Reading the interface of a minibinder for dihydrofolate reductase

The surface this binder covers has a helix on one side and a strand running into a loop on the other. Phenylalanines give it an oily center, while arginines, an aspartate and exposed backbone groups form a polar rim. It belongs to dihydrofolate reductase from an unclassified Mycoplasma.

Target sequence: MVKMIVAVGPNWLIGKGNKLAWKNPVELAFFRRMTLGQSLLWGQNTFANLPGRLTDRTHYVLSDRPLKNADHILNSTDQVVKLFKKFDQDQKDIFISGGKSVYEQFYPYAQEIYVSQVDTKAQGDVFLKIDLSKHRKDLFFRGDGFEVFLYRKKFDG

Starting binder, 88 residues: VEELLRLINEVIDAVDALPEPTPADRRLRELAVELRAKVRARENVKPALKAFQRHFVAEILPNHVFYAAIRANNKAAEEIEQGVFPSN

Predicted starting complex, target first:
Amino acid sequence: MVKMIVAVGPNWLIGKGNKLAWKNPVELAFFRRMTLGQSLLWGQNTFANLPGRLTDRTHYVLSDRPLKNADHILNSTDQVVKLFKKFDQDQKDIFISGGKSVYEQFYPYAQEIYVSQVDTKAQGDVFLKIDLSKHRKDLFFRGDGFEVFLYRKKFDG
Amino acid sequence: VEELLRLINEVIDAVDALPEPTPADRRLRELAVELRAKVRARENVKPALKAFQRHFVAEILPNHVFYAAIRANNKAAEEIEQGVFPSN
């Protein structure tokens, strides 16, 4: 299954430059728990600027060049789409994990979208622009200083 | 409140049913018992809920115990918001 996981501030704020615009240790722990043992899809800039190694994950990175610590390099949108089909065929999960470009290009492929809405006054310059108006929104988790909503595409049964 | 107590008991029961509970699982059980005591006494549950939440989010594998903890957490947060418990 293709899934997506993202933390957002006000107005879908996701970052300042190549870093998070806020700190919430409980939300970070939630992200780490949900993704433990999973396959993650990243854009090259976000992956290169991660503050530390996320161990016990398989990292797929959309990149035009090799990157240290990436498990797999994908160098085209077509390779990402083929990867998503393989994960669906194999009944395995992959999480679209950022940044802005990767989220915005590939969120239509996600069957489940976890959005952590962080209660923050932090300012930044990277905003996520996606349309979830056709998704069913459910409360997944009430955290300390954040809430997680699960978005699923609406079905007729 | 009865629904919340049932959901907290589901966490405790889920840990007790584990064949090989880790130290993190046993600590979750302790925090659930402490939360349950505050809920029963109609005391301020928020500090106990925060400790419970911080622990399972950080330390519990995303299995049936984790999801039981989510359900209890969400119900407790809902009842706090509704003014069921004192704030001090």

The binder reaches this surface mainly through its third and fourth helices. Every structure and binding effect described here is a computed prediction, and none is measured. Each mutant is made from the running best, initially the starting design, and compared with it.

Q: Binder loop residue I60 grazes target R33, and binder E81, in helix 4, forms a salt bridge with target R142. What follows from I60→M with E81→H?

A: The predicted effect is strongly negative, so the starting design stays. M60 still grazes R33, while H81 has no steady contact. The lost salt bridge is tempting to blame, but this pair cannot tell us which change matters.

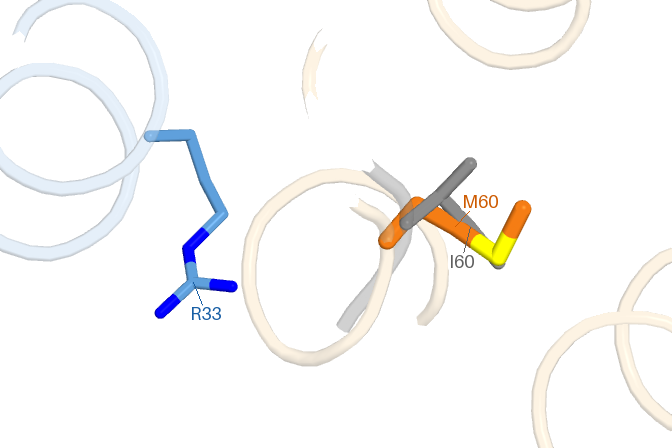
I60→M beside target R33, with the old side chain gray, the new one orange and the target blue. These views use one predicted model apiece and draw its polar contacts as dashes; some don't hold up in repeat predictions, and the text doesn't count them.

Q: What if E81→D alone shortens the binder side chain that pairs with target R142?

A: The predicted effect is about neutral, and the change is not kept. D81 makes the same salt bridge, so the shorter acid apparently reaches far enough.

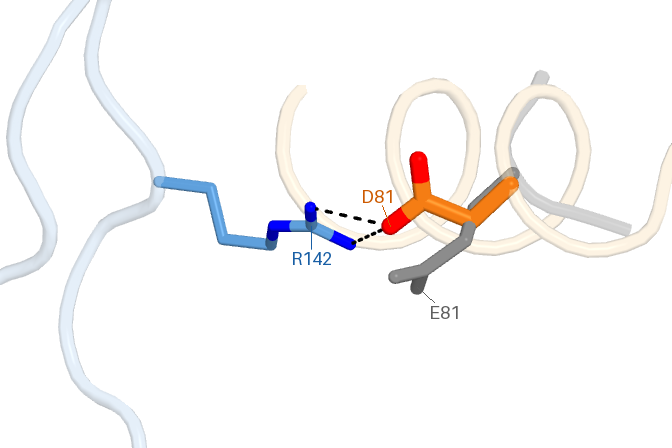
E81→D beside target R142.

Q: Binder K50, in helix 3, brushes target D144. Binder N74, in helix 4, lies against target F141 and hydrogen-bonds to the backbone of F140 and R142. How do K50→G and N74→L fare together?

A: Their predicted effect is strongly negative, and both are dropped. The mutant cannot be placed reliably on the target. Leucine cannot make asparagine's side-chain hydrogen bonds, and glycine tends to loosen helices, so either could contribute.

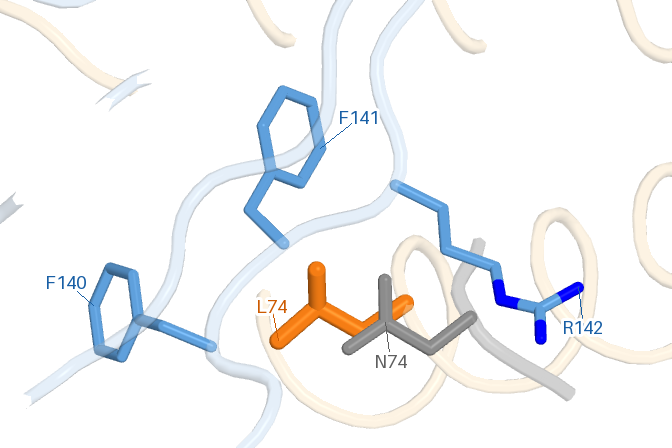
N74→L laid onto the earlier design's pose, with target F140, F141 and R142.

Q: Binder loop residue E59 lightly touches target R33, and binder A77, in helix 4, rests against target R142. What do E59→Q and A77→K do?

A: The predicted effect is positive, and this mutant becomes the running best. Q59 remains marginal, while K77 keeps the R142 contact and hydrogen-bonds to the backbone of target G143. Binder I60 now meets target L36, and binder N63 and the L61 backbone hydrogen-bond to R33 in place of the A58 backbone. Binder N73 loses contact with target F141. The resettled loop may help, but neither change can take the credit alone.

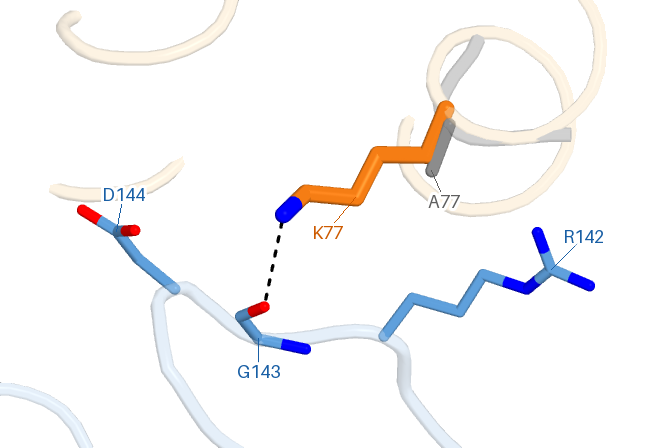
A77→K with target R142, G143 and D144.

Q: In helix 4, binder I70 sits against target F140 and F141, while binder K77 touches R142 and bonds to the G143 backbone. What comes of I70→V with K77→M?

A: A large negative effect is predicted, and neither change stays. V70 reaches only F141, and M77 touches R142 without the hydrogen bond. Thinner coverage of the aromatic rings is a plausible cost, though it is not tested separately.

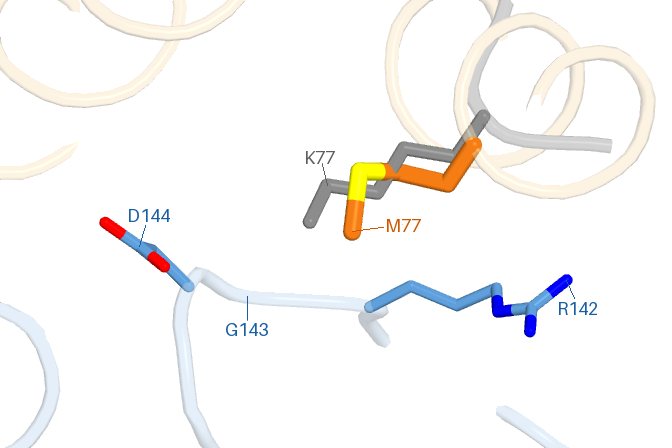
K77→M with target R142, G143 and D144.

Q: Binder Q53, in helix 3, contacts target F141 and G143 and hydrogen-bonds to the backbone of R142 and D144. What would you expect from Q53→M?

A: The predicted effect is positive, and M53 joins the running best. It gives up those hydrogen bonds and lies against target V26, F141 and D144, while binder K77 gains a bond to the R142 backbone. A flexible nonpolar chain probably suits the space between valine and phenylalanine better than an amide, which must shed water to enter.

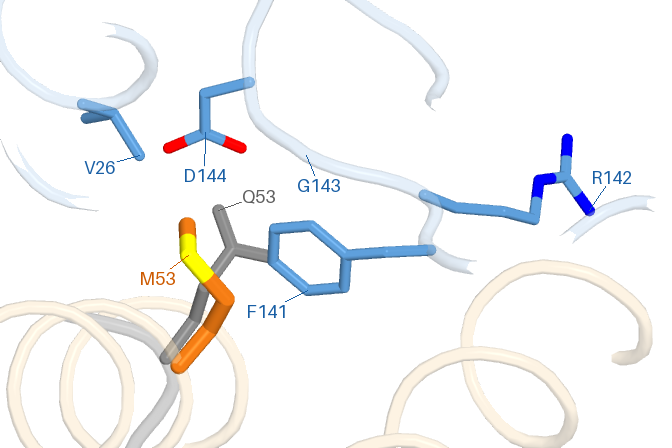
Q53→M with target V26, F141, R142, G143 and D144.

Q: Binder E78, in helix 4, only skims target R142. Does reversing its charge with E78→R matter?

A: It does: the predicted effect is negative, so E78 stays. R78 puts a positive charge near R142, and binder I60, L61 and N63 lose their hold on target L36 and R33. Repulsion may shift the binder enough to disturb that distant edge.

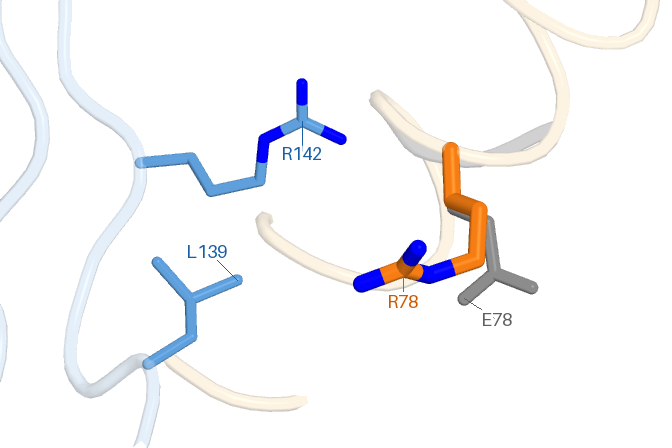
E78→R with target L139 and R142.

Q: One helical turn along, binder E81 has its salt bridge to target R142. What about the same reversal here, E81→R?

A: Little or no effect is predicted, and the running best is unchanged. R81 also sits near the like charge of R142, so the contacts do not explain the difference from position 78. The salt bridge seems dispensable, perhaps because water screens charges near the helix end.

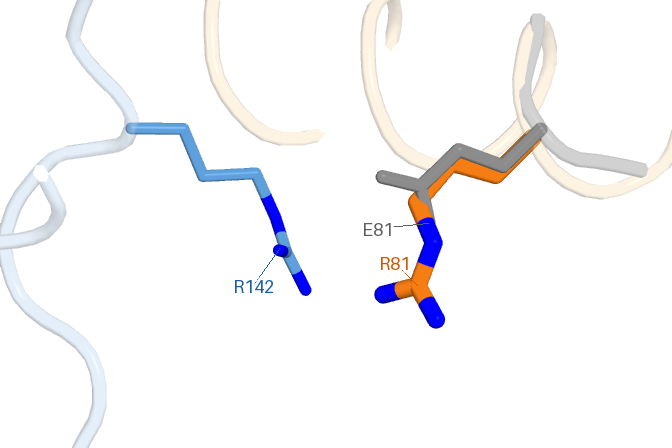
E81→R beside target R142.

Q: Binder E81 still pairs with target R142. How does E81→D behave now that the binder carries M53, Q59 and K77?

A: Again the predicted effect is neutral, and E81 remains. D81 preserves the salt bridge. With either charge tolerated, this position probably contributes little.

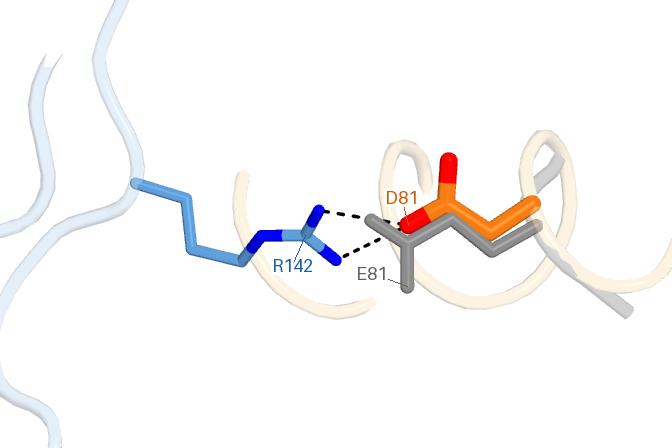
E81→D beside target R142.

Q: Binder loop residue L61 hydrogen-bonds to target R33 through its backbone. What happens with L61→E?

A: The change has a negative predicted effect and is discarded. E61 only brushes target R33 and L36. Binder I60 loses L36, N63 loses its bond to R33, and the A58 backbone bonds to R33 again. Leucine may help shape the loop, which would make a backbone contact depend on the side chain.

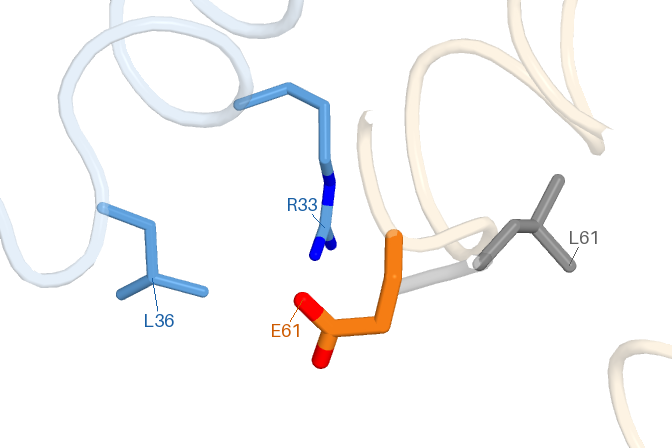
L61→E with target R33 and L36.

Q: Binder F56, in helix 3, leans against target F141. Where does F56→D lead?

A: To a negative predicted effect, so F56 is retained. D56 has no steady partner, and contacts between binder V57 and target A29 and between binder N74 and target R142 disappear. A short, charged side chain is probably a poor substitute for a ring beside this oily patch.

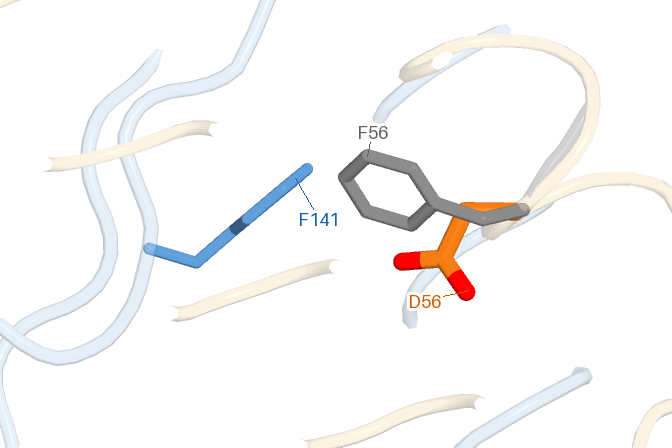
F56→D beside target F141.

Q: Binder K77 now lies along target R142, hydrogen-bonds to the backbone of R142 and G143, and forms a salt bridge with D144. What does the reversion K77→A do?

A: The predicted effect is roughly nil, and K77 stays by default. A77 keeps only the nonpolar contact with R142. Lysine's polar bonds may barely repay the cost of ordering and dehydrating it. This also cautions against crediting K77 for the earlier gain with Q59.

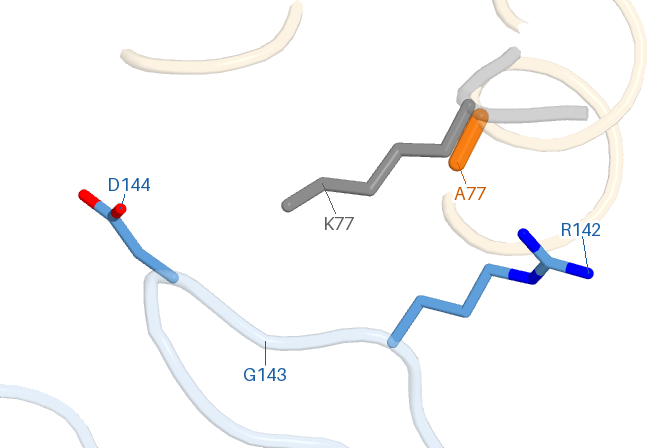
K77→A with target R142, G143 and D144.

Q: Binder loop residue P62 grazes target R33, while binder K77 engages target R142 through D144. How does P62→D with K77→W turn out?

A: Strongly negative is the prediction, and the pair is set aside. D62 still grazes R33, and W77 touches only R142. Binder M53 loses target V26, and N74 no longer rests against R142. Since alanine is tolerated at 77, tryptophan's bulk or the loss of proline's rigidity is a likelier cause than the missing lysine bonds.

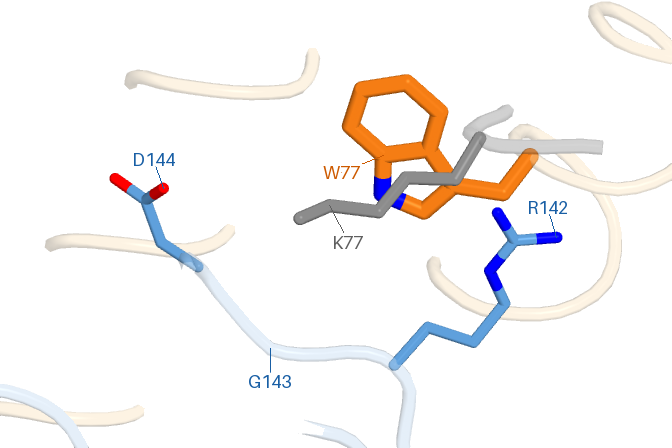
K77→W with target R142, G143 and D144.

Q: Binder N73, in helix 4, hydrogen-bonds to the backbone of target R142. What does N73→W bring?

A: It brings a large negative predicted effect and is not adopted. W73 contacts target F141 and R142 and still bonds to that backbone. However, binder M53 and R54 lose their contacts with target D144, and K77 loses its R142 backbone bond. The large ring may gain its own contacts by displacing its neighbors.

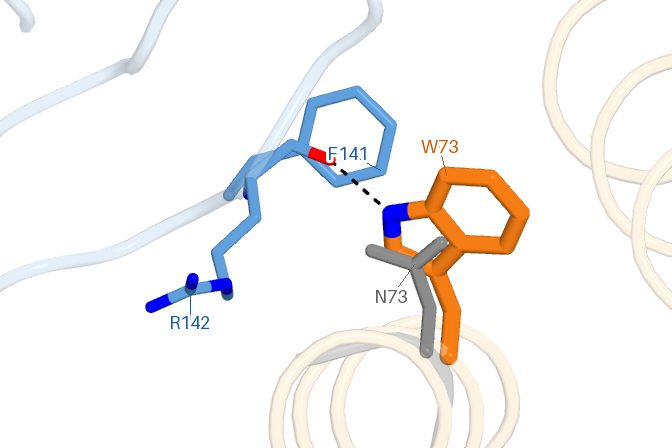
N73→W with target F141 and R142.

Q: Binder A37, in helix 2, has no steady contact with the target. What is the effect of A37→E?

A: It is predicted to be essentially neutral, and A37 stays. E37 also makes no steady contact, probably lying too far away to matter. Binder N74 stops resting against target R142, at no evident cost.

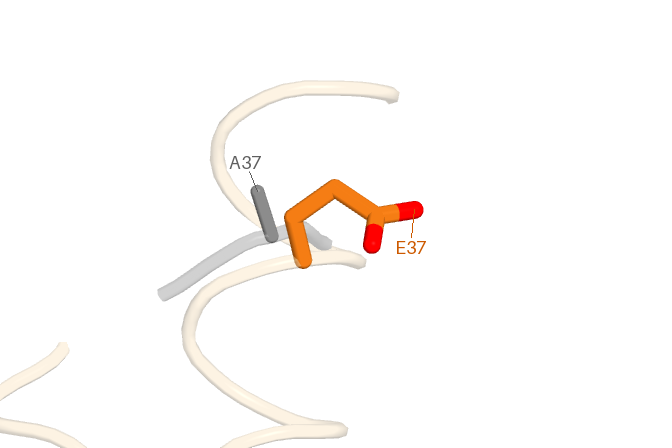
A37→E, with no target residue close enough to be drawn.

Q: Binder N63, at the start of helix 4, hydrogen-bonds to target R33. How does N63→I compare?

A: The predicted effect is negative, leaving N63 in place. I63 hardly reaches R33, although binder F66 gains contact with target F30. That extra nonpolar contact seems not to make up for losing a polar partner for the arginine.

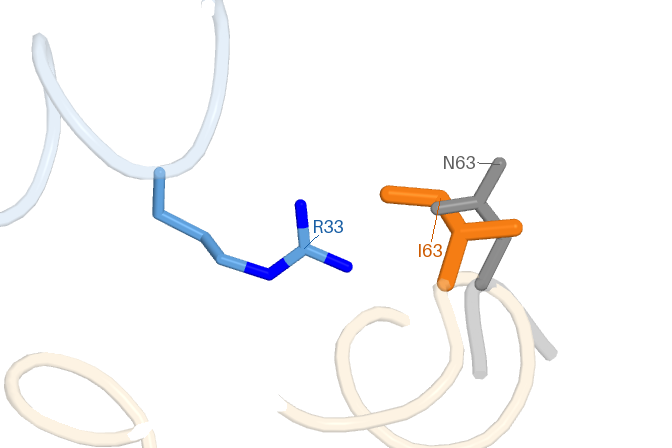
N63→I beside target R33.

Q: Binder V57, in helix 3, nestles among target A29, F30 and F141, and binder N63 bonds to target R33. What results from V57→W with N63→Q?

A: The predicted effect is strongly negative, and neither is kept. No dependable arrangement of the complex emerges, so new contacts cannot be read. Tryptophan may overfill valine's niche, but the longer amide at 63 could also contribute.

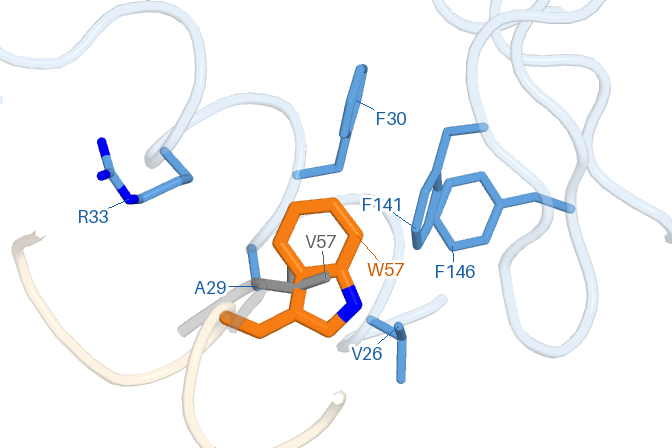
V57→W laid onto the earlier design's pose, with target V26, A29, F30, R33, F141 and F146.

The best design overall carries Q53→M, E59→Q and A77→K. Their combined predicted effect relative to the start is strongly positive, and the interface is modelled with confidence.

Final binder: VEELLRLINEVIDAVDALPEPTPADRRLRELAVELRAKVRARENVKPALKAFMRHFVAQILPNHVFYAAIRANNKAKEEIEQGVFPSN

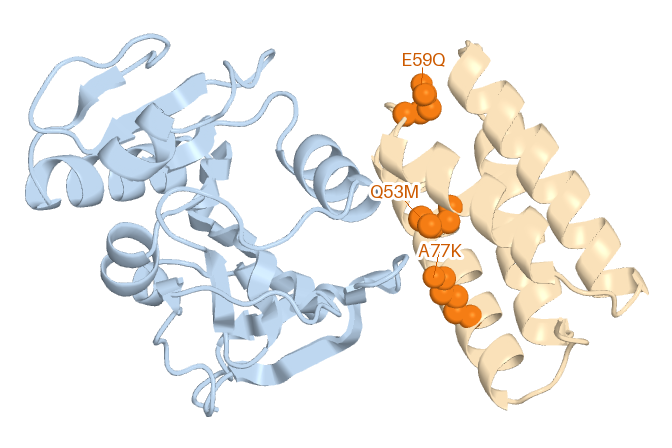
The final complex, with the target pale blue, the binder pale orange and side chains that differ from the start as orange spheres.

What, then, does this target want? The predictions favor nonpolar cover for target F141 and its neighbors V26, A29, F30 and F140. The binder supplies it with flexible methionine at 53, an aromatic ring at 56, and branched side chains at 57 and 70. Single changes support the choices at 53 and 56, while the evidence for 57 and 70 comes from pairs.

Around that center, the predictions favor small polar side chains: binder N73 and N74 facing the backbone of the target strand, and N63 facing target R33. They also favor leucine at 61, in the loop that meets target R33 and L36. Binder position 77 accepts lysine or alanine, and 81 accepts either charge, so a visible salt bridge need not be an important one.

The predictions disfavor an acid at binder position 56 or 61, arginine at 78, isoleucine at 63 and tryptophan at 73. Tryptophan at 57 or 77 and leucine at 74 are also suspect, though each appears only alongside another change.